Student: The target is an Activator of Hsp90 ATPase homologue 1/2-like C-terminal domain-containing protein from Actinomycetes.

Target sequence: MTAQPTGRIESGDRLVLTRLFRAPIAEIWAAVTDAERLARWYGTWSGDPSSGRVEVRMTAEDQAEPETLVILRCDPPHHLAMTLGESADAWRVDVDLHENPHEGDGMVTLRLTHWHPDPAELASVGPGWDYYLDRLVAAETGGDVDAVDFGRDYHPAMTEHYRALADELQVGG

Starting binder sequence: MTRIERIYRFYKRHQGEPGEMIFGDVIAYYKPRLFTPEQKKEQERLKERFKNAKTKEEKDKVAEEALELVKKVLRENER

In silico complex, binder last:
């Protein structure tokens, strides 16, 4: 049991996961936004971000259908807000970076926010986010991204944690 | 692509086949409030077929049909 779930519900309406990095904030921003960097842990993207849309292919090869990622706001190096897909129920996701000297010199906090998660999806979505964020940590620390094993360490291993979070979603309203 | 299809494809990729966890956690019990009585009956038939499937190919076929049923249910309830 090497990985631990990190997700929590905030304000009753969002799933939040956090990671800490000892690195310049611009380096972590590039890891999340630059196509070559993103491909190391999440997937590839193409297109013109100034259009407000890019096409993303997750870690699968060319045979996976691309998904449109809609960019709602991009404020380098601190804030990226987006939807994953164009459907009416597409997930709304923010990534926020902050230099965080309270955690130590040179520390940057990455905060991923998944807004208004469906309680029926939490046990499936949460482990997925922990998985990808641990791949990001591996990529940024010179670790082996491919050693991060979803079936061994994330699902069903983290299901109970995320299922329990569903009870918190409807309280804060 | 719908959110349920995104979840299904992620799990199939990372676990290699739609085992009982993918079928149960992602497909068979997704948002039951949206199913008509007839759609619930079809879902129960798919659950029985999945339980009785003997090969990966049979399980894959049932899981794909169940995903298509969920996608249809979601389309009919789109707002």
């Amino acid at each position: 049991m090497t990985a631990q779930p990190t997700g929590r519900i905030e304000s009753g309406d969002r799933l939040v996961l956090t990671r800490l990095f000892r690195a310049p904030i611009a380096e972590i921003w590039a890891a999340v936004t630059d196509a070559e960097r993103l491909a190391r842990w999440y997937g590839t993207w193409s297109g013109d971000p100034s259009s407000g849309r890019v096409e993303v292919r997750m870690t699968a090869e060319d045979q996976a259908e691309p998904e449109t990622l809609v960019i709602l706001r991009c404020d380098p190096p601190h804030h990226l807000a987006m939807t994953l897909g164009e459907s009416a129920d597409a997930w709304r996701v923010d990534v926020d970076l902050h230099e965080n000297p309270h955690e130590g010199d040179g520390m940057v906090t990455l905060r991923l926010t998944h807004w208004h998660p469906d309680p029926a999806e939490l046990a499936s979505v949460g482990p997925g986010w922990d998985y990808y964020l641990d791949r990001l940590v591996a990529a940024e620390t010179g670790g082996d991204v491919d050693a991060v094993d979803f079936g061994r360490d994330y699902h069903p291993a983290m299901t109970e944690h995320y299922r329990a979070l569903a009870d918190e979603l409807q309280v804060g309203g | 692509m719908t959110r349920i299809e995104r979840i299904y494809r992620f799990y199939k990729r990372h676990q290699g086949e739609p085992g009982e966890m993918i079928f149960g956690d992602v497909i068979a019990y997704y948002k039951p409030r949206l199913f008509t009585p007839e759609q619930k009956k079809e879902q129960e038939r798919l659950k029985e077929r999945f339980k009785n499937a003997k090969t990966k190919e049979e399980k894959d076929k049932v899981a794909e049909e169940a995903l298509e049923l969920v996608k249809k249910v979601l389309r009919e309830n789109e707002r």

All structures and binding effects discussed here are computed predictions, not measurements.

The first variant changes I to G at position 7 and H to Y at position 14, both in the binder's first helix. I7 rests against target W91 and E121, while H14 hydrogen-bonds to target Y131 and touches F150. Do these mutations reduce binding?

Tutor: Yes, they reduce predicted binding, and no reliable bound arrangement emerges. Glycine probably removes packing and loosens the helix, while tyrosine may crowd its site, but their effects can't be separated. The starting design stays.

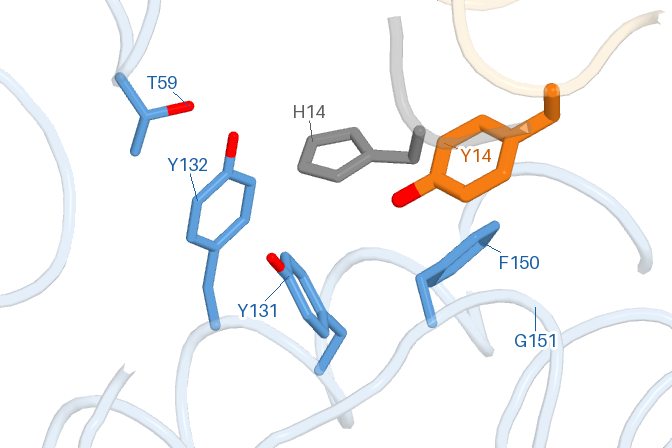
H to Y at position 14, overlaid on the earlier pose, with the old side chain gray, the new one orange and target residues including Y131 and F150 blue. These views use one predicted model apiece and draw its polar contacts as dashes; some don't hold up in repeat predictions, and the text doesn't count them.

Student: Binder R6, in helix 1, forms a salt bridge with target E67, hydrogen-bonds to the L84 backbone and touches W91. Binder M21, in helix 2, meets target H155 and P156. Would you expect R to D at position 6 with M to P at position 21 to destabilise the complex?

Tutor: Yes, the complex is likely destabilised, and the binder's placement becomes uncertain. Aspartate could repel target E67, proline could disrupt helix 2, or both.

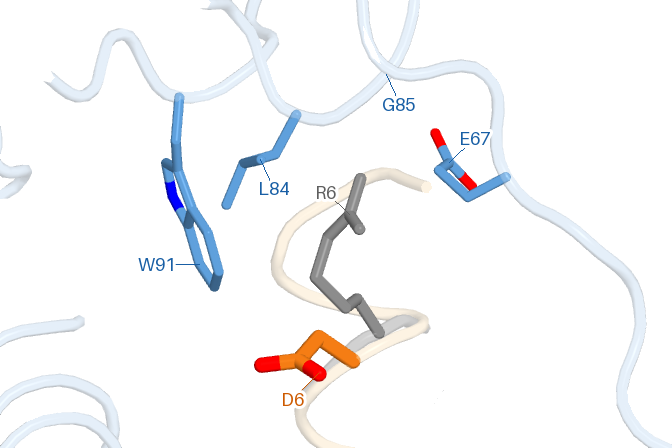
R to D at position 6, overlaid on the earlier pose beside target E67, L84 and W91.

Student: Evaluate R to E at position 45, a helix 3 site with no lasting target contact: better binder, worse binder, or equivalent?

Tutor: Equivalent, by prediction. The glutamate makes no lasting contact either, which probably explains why reversing the charge matters little. It isn't kept.

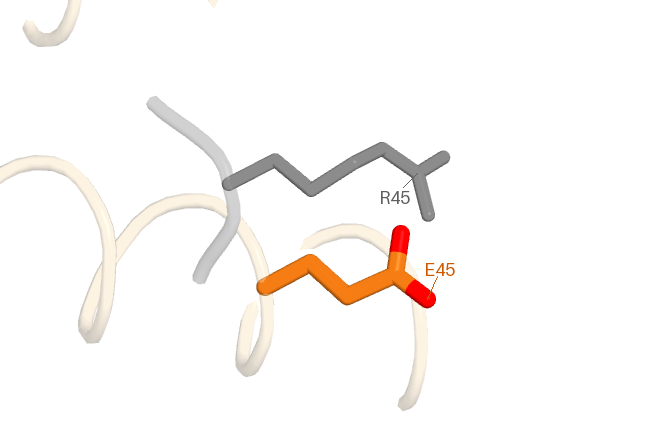
R to E at position 45, with no target residue close enough to show.

Student: Binder F10, in helix 1, nestles against target G128, Y131, Y132 and F150. Does F to Q at position 10 reduce binding?

Tutor: Yes, predicted binding falls, with no dependable pose. A flexible polar amide is probably a poor substitute for a broad hydrophobic ring among these aromatic side chains.

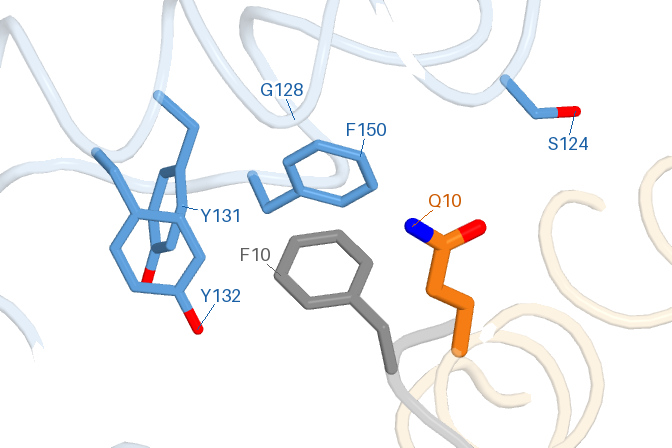
F to Q at position 10, overlaid on the earlier pose near target Y131, Y132 and F150.

Student: At that same aromatic patch, take F to I at position 10, together with D to L at position 25 in helix 2. Binder D25 hydrogen-bonds to target H155. Would you expect the pair to destabilise the complex?

Tutor: Yes, it is likely destabilised, and the new contacts are unclear. Isoleucine is hydrophobic but lacks a flat ring, and leucine's side chain cannot hydrogen-bond. Either loss could be responsible.

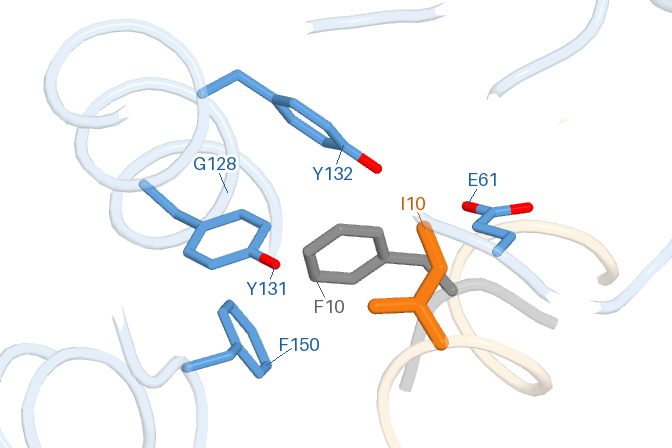
F to I at position 10, with target Y131, Y132 and F150.

Student: Binder D60, in helix 4, has no regular partner on the target. Is D to L at position 60 better, worse, or equivalent?

Tutor: Predicted to be equivalent. Leucine finds no partner either. Elsewhere, binder Q15 gains a hydrogen bond to target H155 without evident benefit, so the starting sequence remains the best design so far.

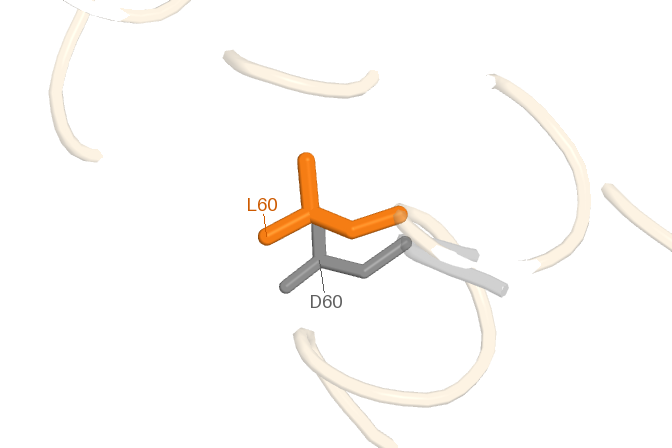
D to L at position 60, with no target residue within drawing range.

Student: Next come M to L at position 1 and R to H at position 6. Binder M1, at the chain's tip, only grazes target E67 and S87, whereas R6 has its salt bridge to target E67 and contacts with L84 and W91. Does this pair reduce binding?

Tutor: No, it greatly increases predicted binding, and this becomes the best design so far. Binder L1 makes no persistent contact, and H6 hydrogen-bonds to target E67. Binder I4 now touches target E121, and binder E17 engages target H155 as binder Q15 and M21 lose contacts with it. The shorter side chain at position 6 may let the helix settle differently, but neither mutation can be credited alone, and the contacts don't readily explain so large a gain.

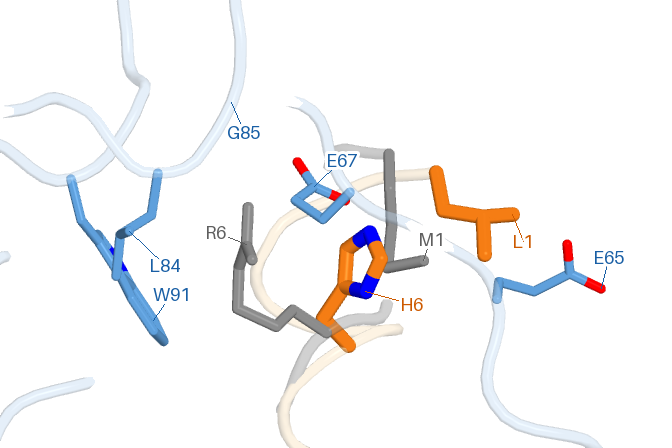
R to H at position 6 and M to L at position 1, with target E67, L84 and W91.

Student: In that design, binder I7 lies against target W91, E121 and V125. Binder E17, in the loop after helix 1, touches target H155 and P156, bonding to H155 through its own backbone. Would you expect I to L at position 7 with E to D at position 17 to destabilise the complex?

Tutor: Yes, it is likely destabilised severely, leaving no trustworthy pose. Both mutations preserve chemical character, so shape may be the issue: leucine branches differently, and aspartate has less reach.

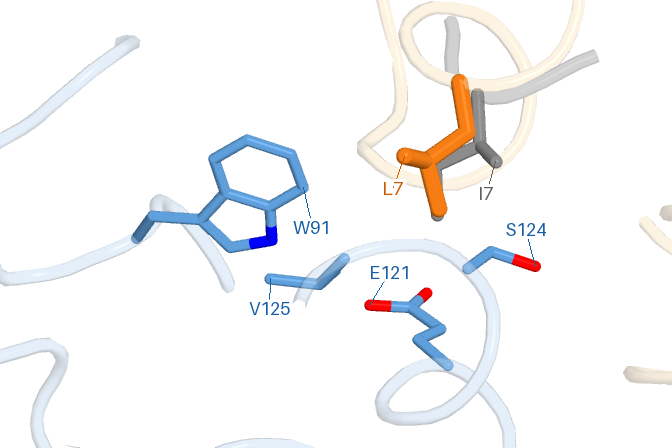
I to L at position 7, with target W91, E121 and V125.

Student: Binder H14 now leans on target Y131 and F150. Evaluate H to N at position 14: better, worse, or equivalent?

Tutor: A much worse binder is predicted, and it can't be placed reliably. Asparagine can mimic some of histidine's hydrogen bonds, but probably not the way its ring fits against aromatic neighbours.

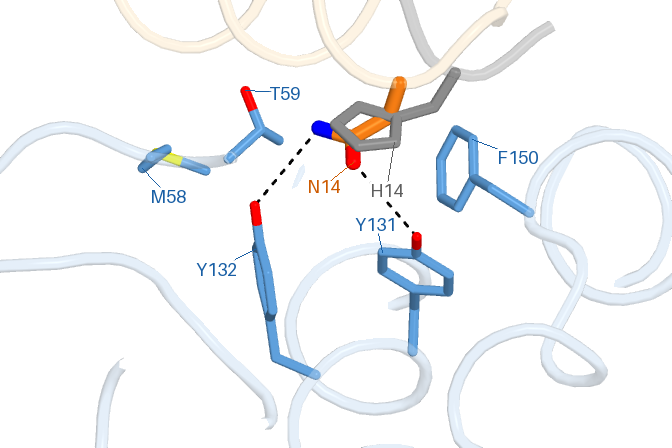
H to N at position 14, with target Y131, Y132 and F150.

Student: Binder R13, in helix 1, lies against target E61. Does R to F at position 13 reduce binding?

Tutor: Yes, predicted binding drops sharply, with no clear bound arrangement. This acidic stretch of the target presumably suits a flexible, positive side chain better than a rigid hydrophobic one.

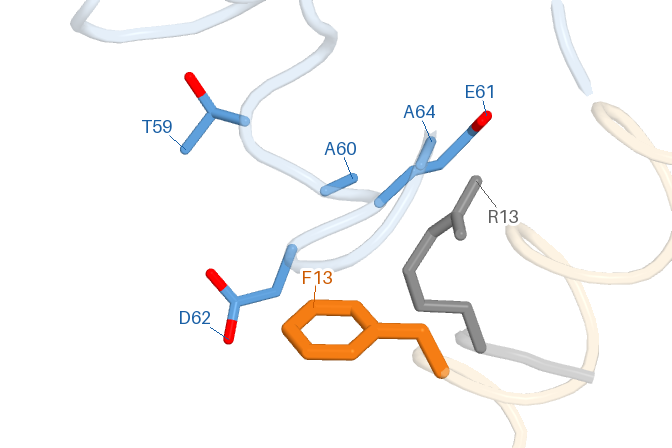
R to F at position 13, with target A60, E61 and D62.

Student: Binder Q15, in the loop just past helix 1, only brushes target G151. Would you expect Q to G at position 15 to destabilise the complex?

Tutor: No, the complex is likely stabilised, making this the best design so far. Glycine also just brushes target G151, so contacts don't explain the gain. Its backbone freedom may help the chain turn out of the helix.

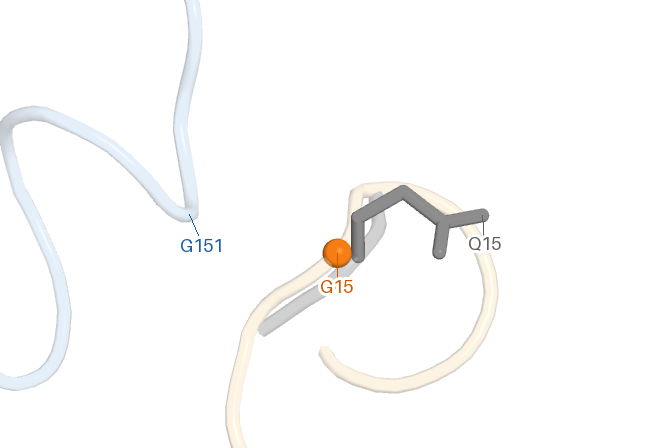
Q to G at position 15, beside target G151.

Student: Binder Y11, in helix 1, hydrogen-bonds to the backbone of target S124 and presses against F150 and H155. How does Y to P at position 11 rate: better, worse, or equivalent?

Tutor: Far worse in the prediction, with no convincing pose. Proline removes both ring and hydroxyl and probably distorts the helix too, so lost contacts and a damaged fold could each contribute.

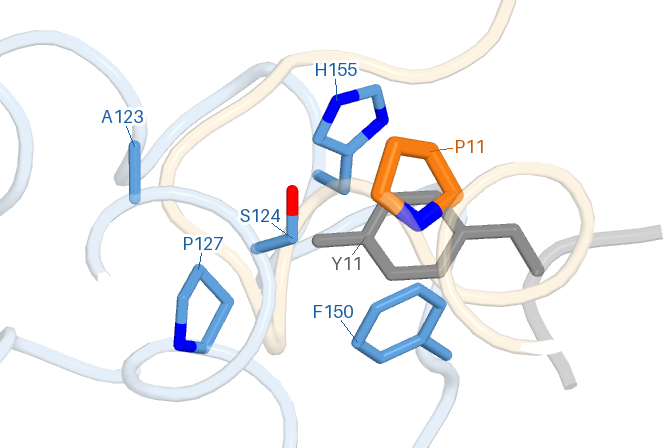
Y to P at position 11, overlaid on the earlier pose near target S124, F150 and H155.

Student: Binder R3, early in helix 1, now forms a salt bridge with target E67 and touches D89 and W91, while binder H6 scarcely reaches E67. Do R to K at position 3 and H to Q at position 6 reduce binding?

Tutor: No, they increase predicted binding, and both join the best design so far. Binder K3 keeps those contacts and adds packing against target A90, a hydrogen bond to the L84 backbone and another from its own backbone to D89. Binder Q6 hydrogen-bonds to target E67. This fuller polar network plausibly explains the gain, though each mutation's share is unknown.

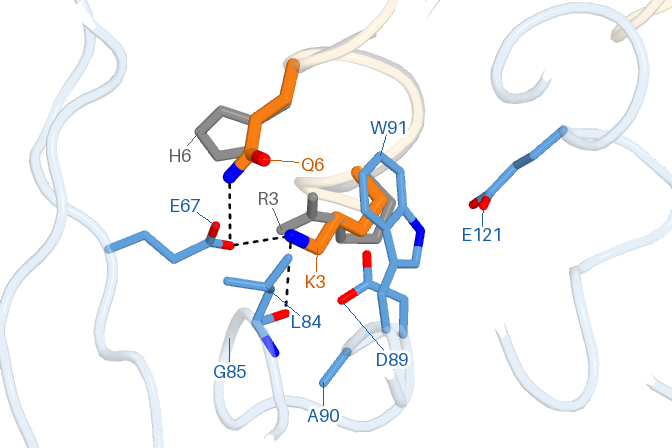
R to K at position 3 and H to Q at position 6, with target E67, L84, D89 and W91.

Student: Here binder H14 touches target F150 and shares a backbone-to-backbone hydrogen bond with target G151. Would you expect H to Y at position 14, on its own, to destabilise the complex?

Tutor: Yes, strong destabilisation is predicted. Tyrosine contacts target A60 and F150, but the G151 bond disappears. Some contacts form elsewhere, including a salt bridge from binder R13 to target D62, yet binder K3 loses its bond to target L84 and binder I7 leaves target E121. The larger ring may nudge the helix out of place.

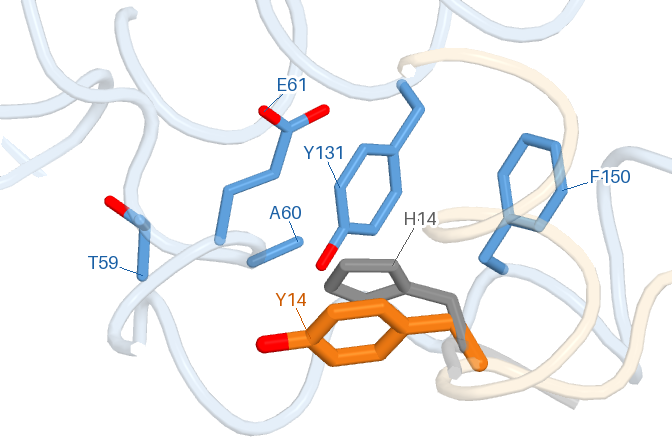
H to Y at position 14, with target A60, Y131 and F150.

Student: Binder F10 still sits among target Y131, Y132 and F150. Evaluate F to A at position 10: better, worse, or equivalent?

Tutor: A far worse binder, as modelled. Alanine holds no stable contact, the binder shifts, and its I7 loses target W91 and E121. New contacts, such as a salt bridge from binder R9 to target E65, don't compensate. The phenyl ring appears to anchor the pose.

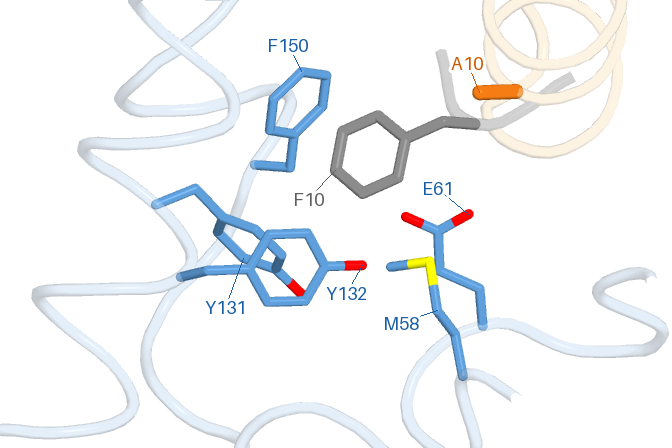
F to A at position 10, with target Y131, Y132 and F150.

Student: Binder I7 still meets target W91, E121 and V125, and binder V26, in helix 2, skims target A120. Does I to K at position 7 with V to I at position 26 reduce binding?

Tutor: Yes, it greatly reduces predicted binding. Lysine keeps target W91, forms a salt bridge with E121 and hydrogen-bonds to S124, but loses V125. Binder I26 has no consistent contact. The new polar bonds may not repay the cost of partly burying a charge, though position 26 could also matter.

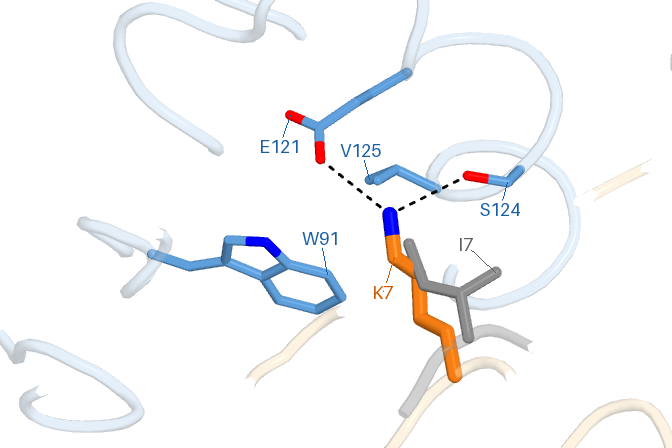
I to K at position 7, with target W91, E121, S124 and V125.

Student: Suppose I to K at position 7 comes instead with E to R at position 17. Binder E17 touches target P156 and makes its backbone bond to target H155. Would you expect destabilisation?

Tutor: Yes, the complex is likely much less stable. Lysine makes the same contacts as before, while arginine lies against target H155 and P156 without the backbone bond. In helix 2, binder D25 loses its salt bridge to target R163, and binder Y29 leaves target P119 and A120. Lysine is the shared suspect, but it never appears alone.

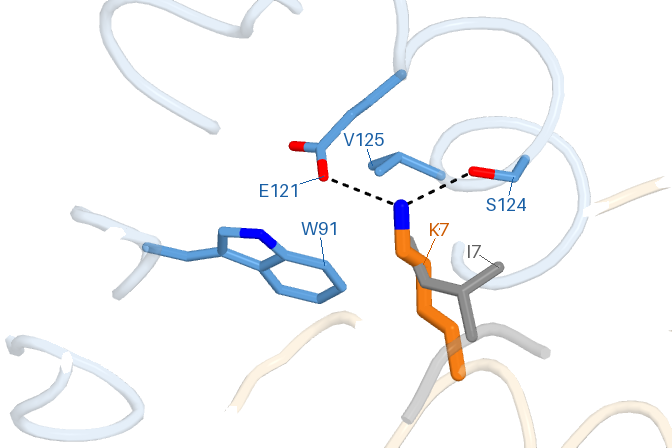
I to K at position 7 in this variant, beside target W91, E121, S124 and V125.

Student: Which design is best overall?

Tutor: The one combining M to L at position 1, R to K at position 3, R to Q at position 6 by way of histidine, and Q to G at position 15. It is predicted to bind far better than the start, with a confidently modelled interface.

Final sequence: LTKIEQIYRFYKRHGGEPGEMIFGDVIAYYKPRLFTPEQKKEQERLKERFKNAKTKEEKDKVAEEALELVKKVLRENER

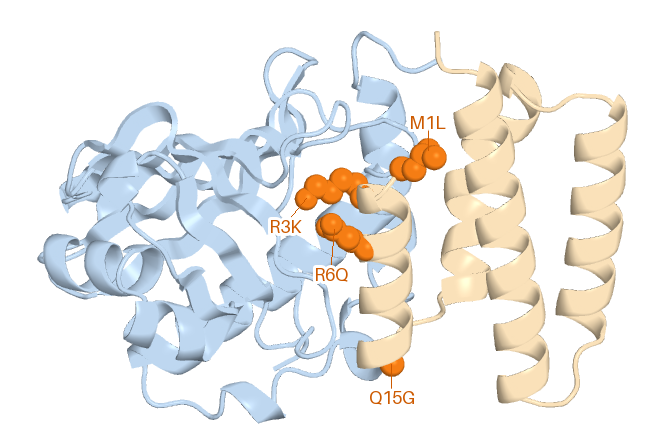
The whole final complex, with the target pale blue, the binder pale orange and side chains that differ from the start as orange spheres.

Student: So what does this target want from a binder?

Tutor: The predictions favor an interface carried by helix 1, with a closely fitted, largely hydrophobic centre. That means phenylalanine at position 10 against target Y131, Y132 and F150, tyrosine at 11 reaching the target S124 backbone, and histidine at 14 beside target F150. Isoleucine seems preferred at 7, against target W91 and V125, although that evidence comes entirely from paired mutations.

Around this centre, they favor polar partners for acidic residues: lysine at 3 with glutamine at 6 for target E67, and arginine at 13 for target E61. Glycine suits the loop at 15. Binder E17 adds support at target H155, binder D25 at target R163, and binder Y29 and Y30 around target A120, though none is tested alone.

The predictions argue against losing the ring at 10, shrinking or enlarging the side chain at 14, putting a hydrophobic ring at 13, or placing proline in the contact helices. Less certainly, they discourage an acid at 6 or a charge at 7. The mutations at 45 and 60, away from the interface, change little, and extra salt bridges don't rescue predicted binding when the central packing is disturbed.